# A nanobody against an actinomycete 1,4-alpha-glucan branching enzyme

An arginine on one of the target's strands stood out at this site, contacted in the starting model by the binder's framework and all three CDR loops. The target was a 1,4-alpha-glucan branching enzyme from Actinomycetes, possibly just one domain of it, and the binder was a nanobody (VHH). Every structure described here, and every gain, loss or tie, was computed rather than measured.

Target sequence: MVESSPRTVPTHVTRDHEVIRRWAEQRGARPATMPGSEYDGRLEVLRFDFPGYGGAVLRPVDWEEWFATFDERGLEFRYQDNRADGSRSNFNRLESPPDLR

Starting nanobody: QVQLQESGGGLVQAGGSLRLSCAASGRTFSVDDMGWYRQAPGKERELVATIYYNGNTEYADSVRGRFTIARDNAKNTVYLQMNSLNPEDTAVYYCNALVYNARSDLSYDYWGQGTQVTVSS

In silico complex, binder last:
Amino acid sequence: MVESSPRTVPTHVTRDHEVIRRWAEQRGARPATMPGSEYDGRLEVLRFDFPGYGGAVLRPVDWEEWFATFDERGLEFRYQDNRADGSRSNFNRLESPPDLR
Amino acid sequence: QVQLQESGGGLVQAGGSLRLSCAASGRTFSVDDMGWYRQAPGKERELVATIYYNGNTEYADSVRGRFTIARDNAKNTVYLQMNSLNPEDTAVYYCNALVYNARSDLSYDYWGQGTQVTVSS
Repeated sequence: MVESSPRTVPTHVTRDHEVIRRWAEQRGARPATMPGSEYDGRLEVLRFDFPGYGGAVLRPVDWEEWFATFDERGLEFRYQDNRADGSRSNFNRLESPPDLR
Repeated sequence: QVQLQESGGGLVQAGGSLRLSCAASGRTFSVDDMGWYRQAPGKERELVATIYYNGNTEYADSVRGRFTIARDNAKNTVYLQMNSLNPEDTAVYYCNALVYNARSDLSYDYWGQGTQVTVSS
């Protein structure tokens, strides 16, 4: 019996800076941090500033600085290119590699 | 330190609903990104739903329209409302927080221990 779920559209995981930059720029997103969140002159908080996302004031940073913290923390980037309906997806999350339980 | 505690899992018939909760203790999460992941036996962990610091949400396609993530900042709790469950939703569900306000010598990822969801046909 086929379940009622539609086809899933895959997510991807990467550490490749160019893949991440290209994904973000295609969506008009810019690298950012939260103002006042730096520690000892270094970024601690990594954000994307997407067009149309409201609320918080973000401080723009350059990709070099953003990726320096990304690499230092050993992060990975989970993302989706398109939703199942074919529209561009903003589905993303920064992940630490699993040290599985 | 931050501790996350999931609850609300269990056994449910296909078509049923469950509401998972993830309660945080130790500090406030009101500005953190929170997420729900799941892992079925023999499969890789997958991100199911995320709620960002500004309240925006995103979902995996497999659960879109059926699952809703929400945050109650007053209770330091994140919820996952799961409707129209099917057997493919069977998995251990994990809550995850990225704590951006921690110092560099501490872990920034916090995970709950997981709660089992089993959907029978």

That arginine was R93. Numbering runs sequentially along each chain, without an antibody scheme. Each design was made from the incumbent, the best design up to that point, and compared with it. All substitutions were in the binder.

## 1. N54P and Y100W

N54 in CDR2 grazed the target's Y53 and G54, while Y100 in CDR3 lightly touched its E44 and R73. Replacing them with proline and tryptophan was computed to be highly unfavorable. The variant had no reliable placement on the target. Proline may have strained CDR2, or tryptophan may have been too bulky, but their effects could not be separated.

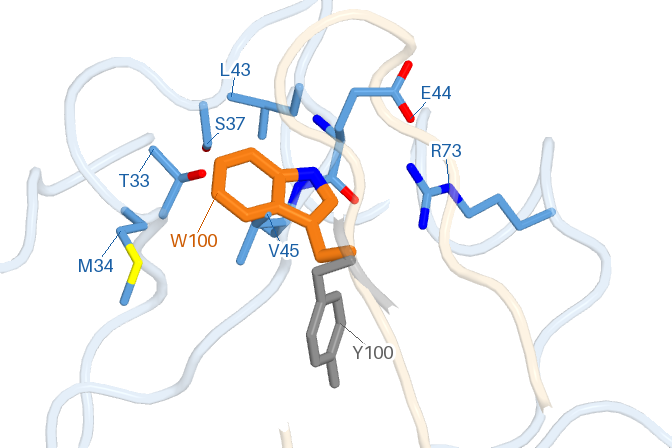
Y100W near target L43, E44, V45 and R73, with the old side chain gray, the new one orange and target residues blue. Only one of the repeated predictions is pictured each time, with dashes for its possible hydrogen bonds; the description keeps to bonds found in a majority of the models.

## 2. Y53S and R103Y

The binder's Y53, in CDR2, lay against target M34, R47, A56 and L58, whereas R103 in CDR3 only brushed target Y39. With serine and tyrosine in their places, the modelled interface deteriorated, and its geometry became uncertain. Removing a well-packed aromatic ring seemed the likelier cause, although R103Y may have contributed.

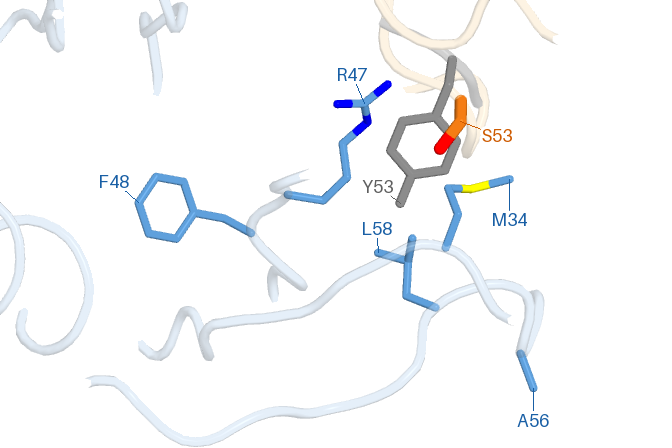
Y53S beside target M34, R47, A56 and L58.

## 3. D109H

D109 in CDR3 formed a hydrogen bond with target S96. Histidine here brought a large predicted loss and left no dependable pose. A bulkier, mostly neutral ring was probably a poor substitute for a carboxylate so near the target's positively charged R93.

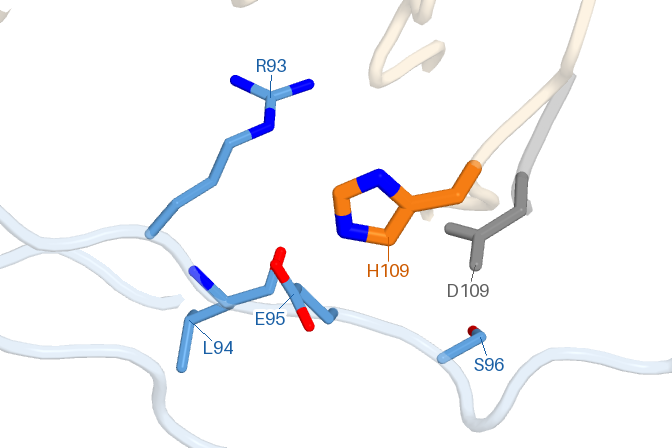
D109H with target R93, L94, E95 and S96.

## 4. N56M and Y100R

N56 in CDR2 rested against target Y53, and Y100 had only its light contacts with target E44 and R73. The design carrying methionine and arginine was more likely to bind, by the model, and became the incumbent.

In a shifted pose, M56 reached target F50 and N90 as well as Y53. R100 leaned on target V45 but sat close to the like charge of R47, which gained a salt bridge with binder D32. A flexible, nonpolar methionine plausibly suited the two aromatic rings, though this pairing could not assign the credit.

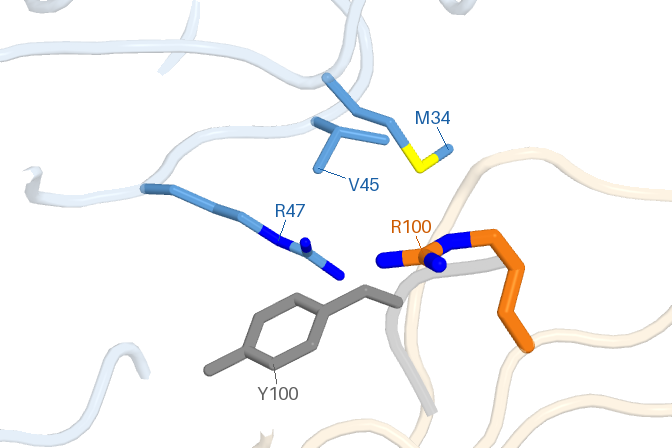
Y100R near target M34, V45 and R47.

## 5. N96H

N96 in CDR3 was hydrogen-bonded to target R93. On changing it to histidine, the modelled interface deteriorated sharply. No convincing complex emerged, perhaps because the ring could not put a hydrogen-bond acceptor where the compact amide had held one.

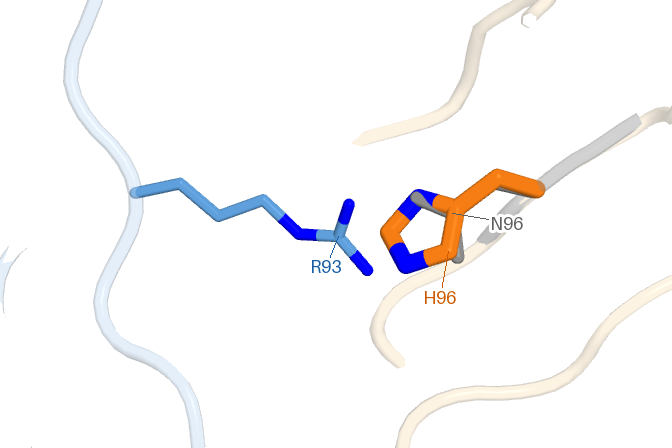
N96H next to target R93.

## 6. N54D

In the incumbent, the binder's N54 sat against target Y53. Aspartate, nearly identical in shape, was computed to be strongly unfavorable, with no trustworthy pose. Burying a charge beside an aromatic ring may have been costly, or the CDR2 turn may have depended on the amide.

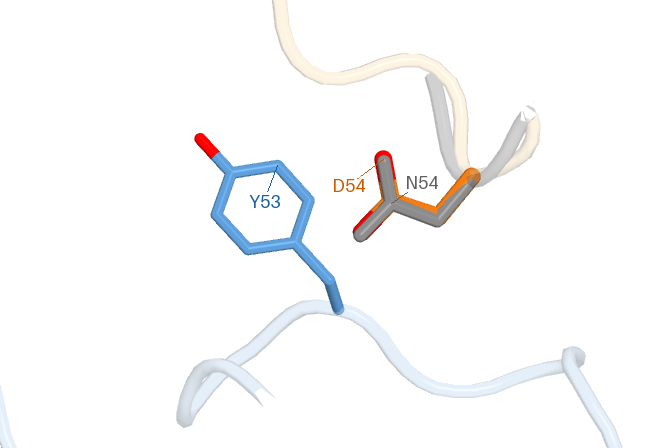
N54D next to target Y53.

## 7. G55T

G55 in CDR2 made no consistent contact with the target. Threonine there made the nanobody much less likely to bind, by the model, which could not place it with confidence. Contacts did not explain this. Glycine may have allowed a backbone turn that a beta-branched residue resists.

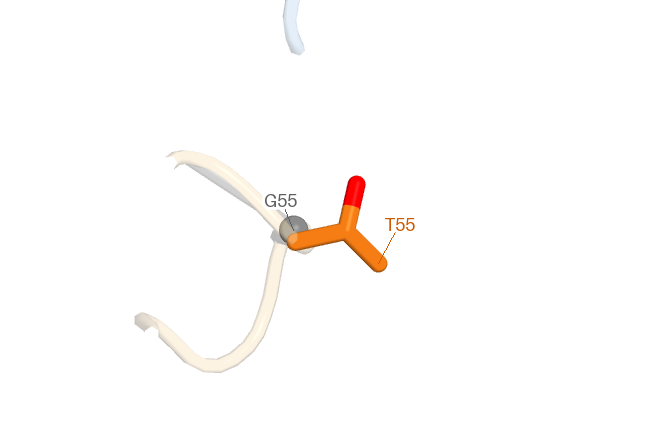
G55T, with no target residue close enough to be drawn.

## 8. Y52V and D109Q

Y52 in CDR2 hydrogen-bonded to the backbone of target N92, and D109 by now formed a salt bridge with target R93. Valine and glutamine together produced a heavy predicted loss and no settled binding mode. Removing the charge at 109 was a plausible cause, consistent with D109H, but the much smaller side chain at 52 could also have mattered.

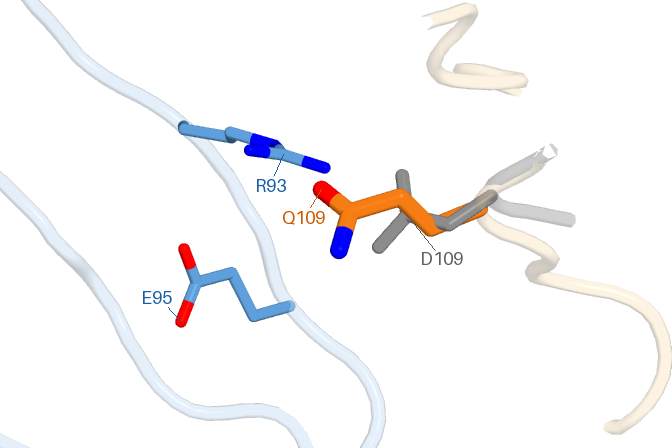
D109Q near target R93 and E95.

## 9. Y52L

Y52, with its hydrogen bond to the target's N92 backbone, was changed to leucine alone. The computed effect was essentially neutral, and the incumbent stayed.

L52 made only glancing contact with N92. As the pose shifted, binder S62 gained a hydrogen bond to the backbone of target R7, and binder E58 lost its packing against target N90. The tyrosine's hydrogen bond thus appeared dispensable.

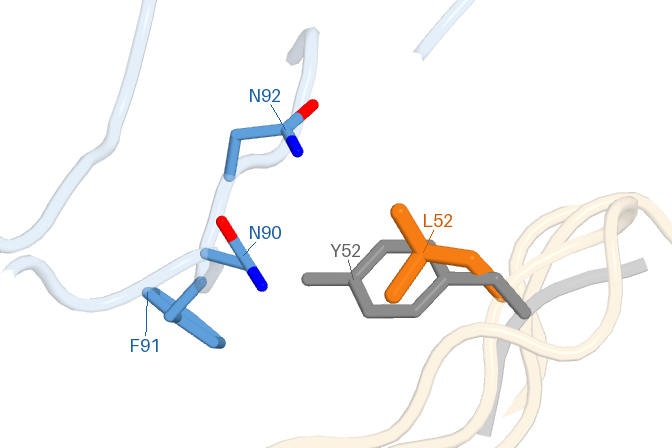
Y52L alongside target N90, F91 and N92.

## 10. Y53K and N54L

The binder's Y53 lay against target R47, A56 and L58, and its N54 against the target's own Y53. Substituting lysine and leucine was computed to be very unfavorable, leaving the pose unresolved. Lysine would have put a positive charge beside R47, and leucine removed the amide from the turn. Either could have been responsible.

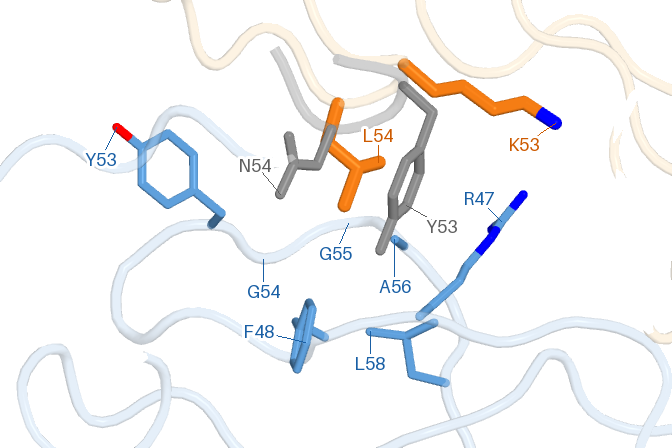
Y53K and N54L near target R47, F48, Y53, A56 and L58.

## 11. Y52D

Aspartate was tried in place of Y52, the hydrogen-bond partner of the target's N92 backbone. The modelled interface deteriorated severely, and no credible pose remained. Since leucine had been tolerated, the problem was probably a short, charged side chain in a position that preferred nonpolar bulk.

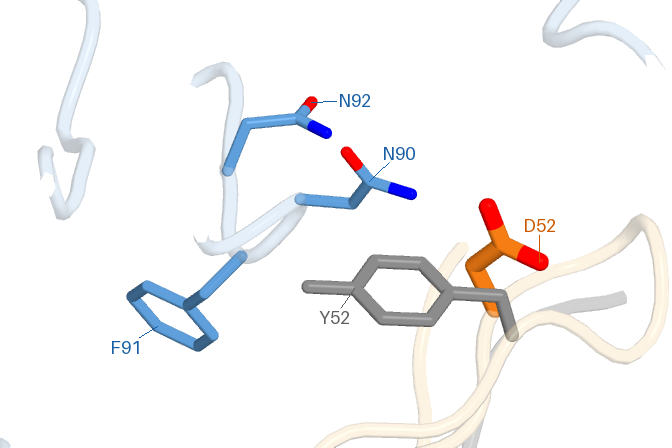
Y52D alongside target N90, F91 and N92.

## 12. Y52I

Isoleucine next replaced Y52 and its hydrogen bond to the target's N92 backbone. This was a predicted gain, and the design became the incumbent, keeping M56 and R100.

I52 itself hardly touched N92. The pose moved, bringing binder L98 against target R93, while binder E58 lost its packing against target N90. Direct contacts did not explain the advantage over leucine. Isoleucine's branching may have supported CDR2 better, an effect that in the smaller valine could have been absent or masked by D109Q.

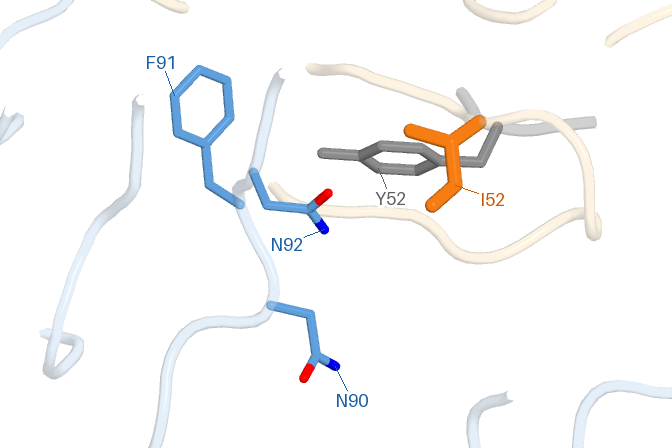
Y52I alongside target N90, F91 and N92.

## 13. Y53V and M56L

The binder's Y53 now leaned on target R47 and hydrogen-bonded to the F48 backbone, while M56 nestled against target F50, Y53 and N90. With valine and leucine, the design was far less likely to bind, by the model, and had no well-defined pose. Valine lacked tyrosine's reach and hydroxyl, and branched leucine may have fitted less readily than methionine. Neither was tested alone.

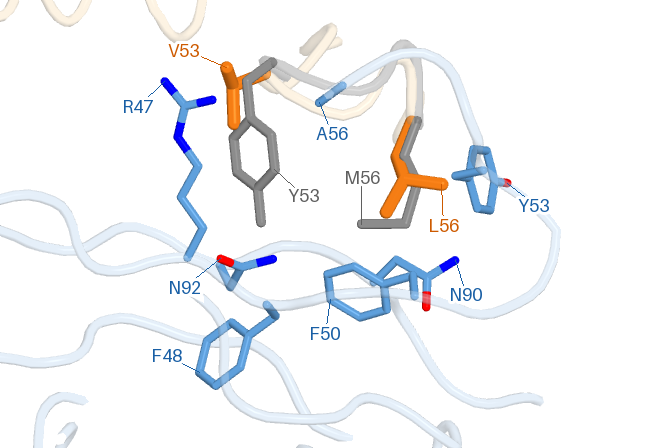
Y53V and M56L among target R47, F48, F50, Y53 and N90.

## 14. N96S

N96, still hydrogen-bonded to target R93, was shortened to serine. The predicted loss was large.

S96 scarcely reached R93. In the shifted pose, the binder's framework Y37 picked up packing with R93 and hydrogen bonds to target R93 and E95. However, binder T50 lost contact with target F91, Y53 lost its bond to the target's F48 backbone, and M56 left target N90. Taken with N96H, this suggested that asparagine's particular length and shape helped position the whole interface.

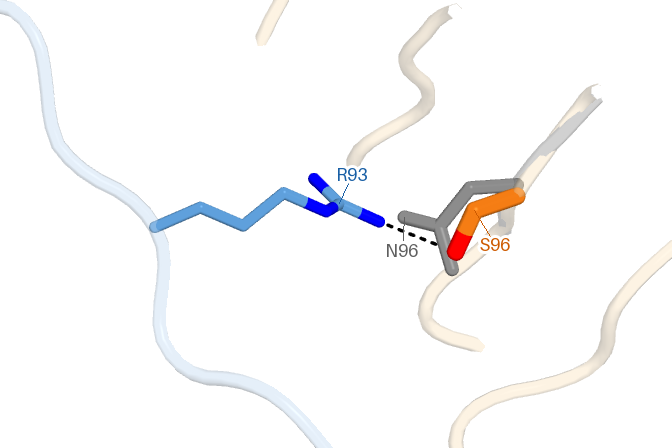
N96S next to target R93.

## 15. N54D

Aspartate was tried again at binder N54, which still rested against target Y53, this time with I52 present. It was again computed to be strongly unfavorable and gave no reliable pose. The apparent intolerance of aspartate therefore held with either tyrosine or isoleucine at 52.

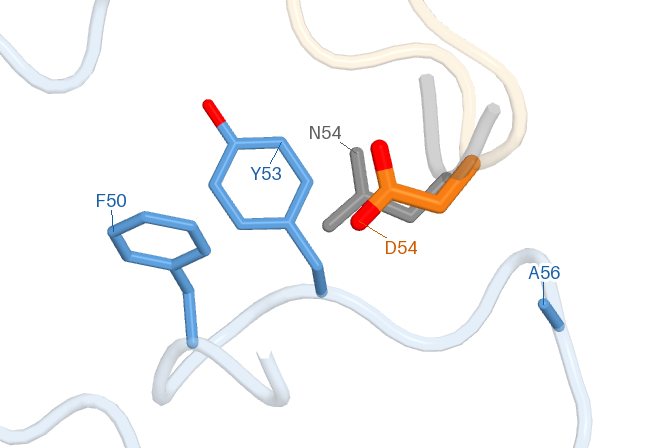
N54D near target F50, Y53 and A56.

## 16. E58D

E58, at the end of CDR2, formed a salt bridge with target R83, lay against S89 and F91, and hydrogen-bonded to the N90 backbone. Shortening it to aspartate caused a steep predicted loss, and the model found no firm placement. The charge was unchanged, so reach probably mattered: a side chain one methylene shorter may not have served both R83 and N90.

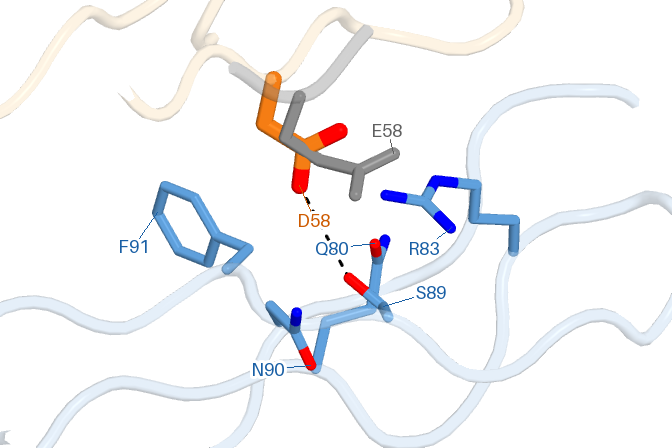
E58D among target R83, S89, N90 and F91.

## 17. R100Y

R100 in CDR3 by now only skimmed target V45 and L94. When the original tyrosine was restored, the modelled interface improved, and this design became the incumbent.

Y100 settled against target L43, V45 and R73, and hydrogen-bonded to R73. The pose shifted so that binder R27 formed a hydrogen bond with target S37 and a salt bridge with E38, and binder V31 met target M34. The salt bridge between binder D32 and target R47 was lost. A neutral aromatic ring probably suited this patch of nonpolar residues and arginines better than another positive charge. In hindsight, N56M was the likelier source of the gain in design 4.

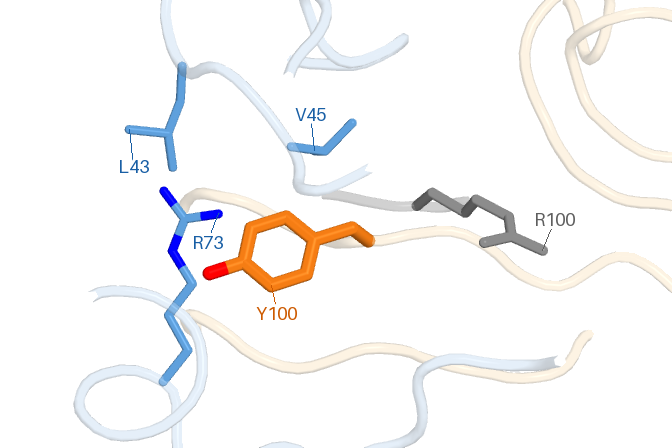
R100Y beside target L43, V45 and R73.

## What the predictions favored

The best design overall was design 17, which differed from the start only by Y52I and N56M. It was far more likely to bind than the start, by the model, and its interface was confidently predicted.

Final nanobody: QVQLQESGGGLVQAGGSLRLSCAASGRTFSVDDMGWYRQAPGKERELVATIIYNGMTEYADSVRGRFTIARDNAKNTVYLQMNSLNPEDTAVYYCNALVYNARSDLSYDYWGQGTQVTVSS

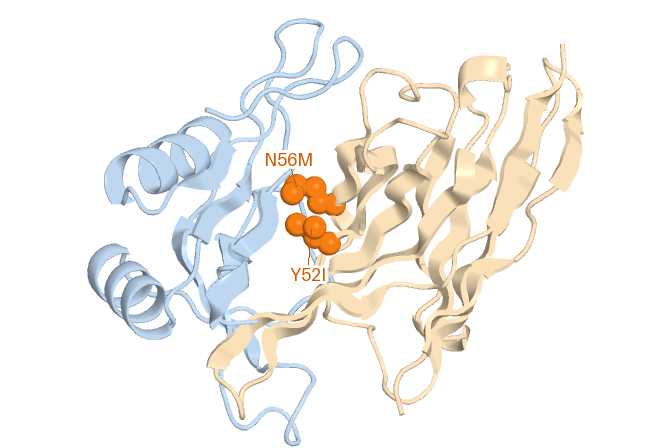
The whole final complex, with the target pale blue, the binder pale orange and side chains that differ from the start as orange spheres.

Around the target's arginines, the predictions favored precisely sized partners: binder N96 to hydrogen-bond with R93, D109 to form salt bridges with R93 and R101, and the longer E58 to reach R83. At binder position 100 they preferred tyrosine to arginine against target L43, V45 and R73.

In CDR2 they favored isoleucine at 52 and, with less certainty, methionine at 56 against target F50 and Y53. Tyrosine at binder position 53 appeared to suit target M34, R47 and the F48 backbone, although every replacement came with a second substitution. N54 and G55 seemed best kept, possibly for the shape of the loop.

The changes to avoid, on these predictions, were aspartate at 52 or 54, threonine at 55, a shorter acid at 58, a larger or smaller residue at 96, and loss of the negative charge at 109.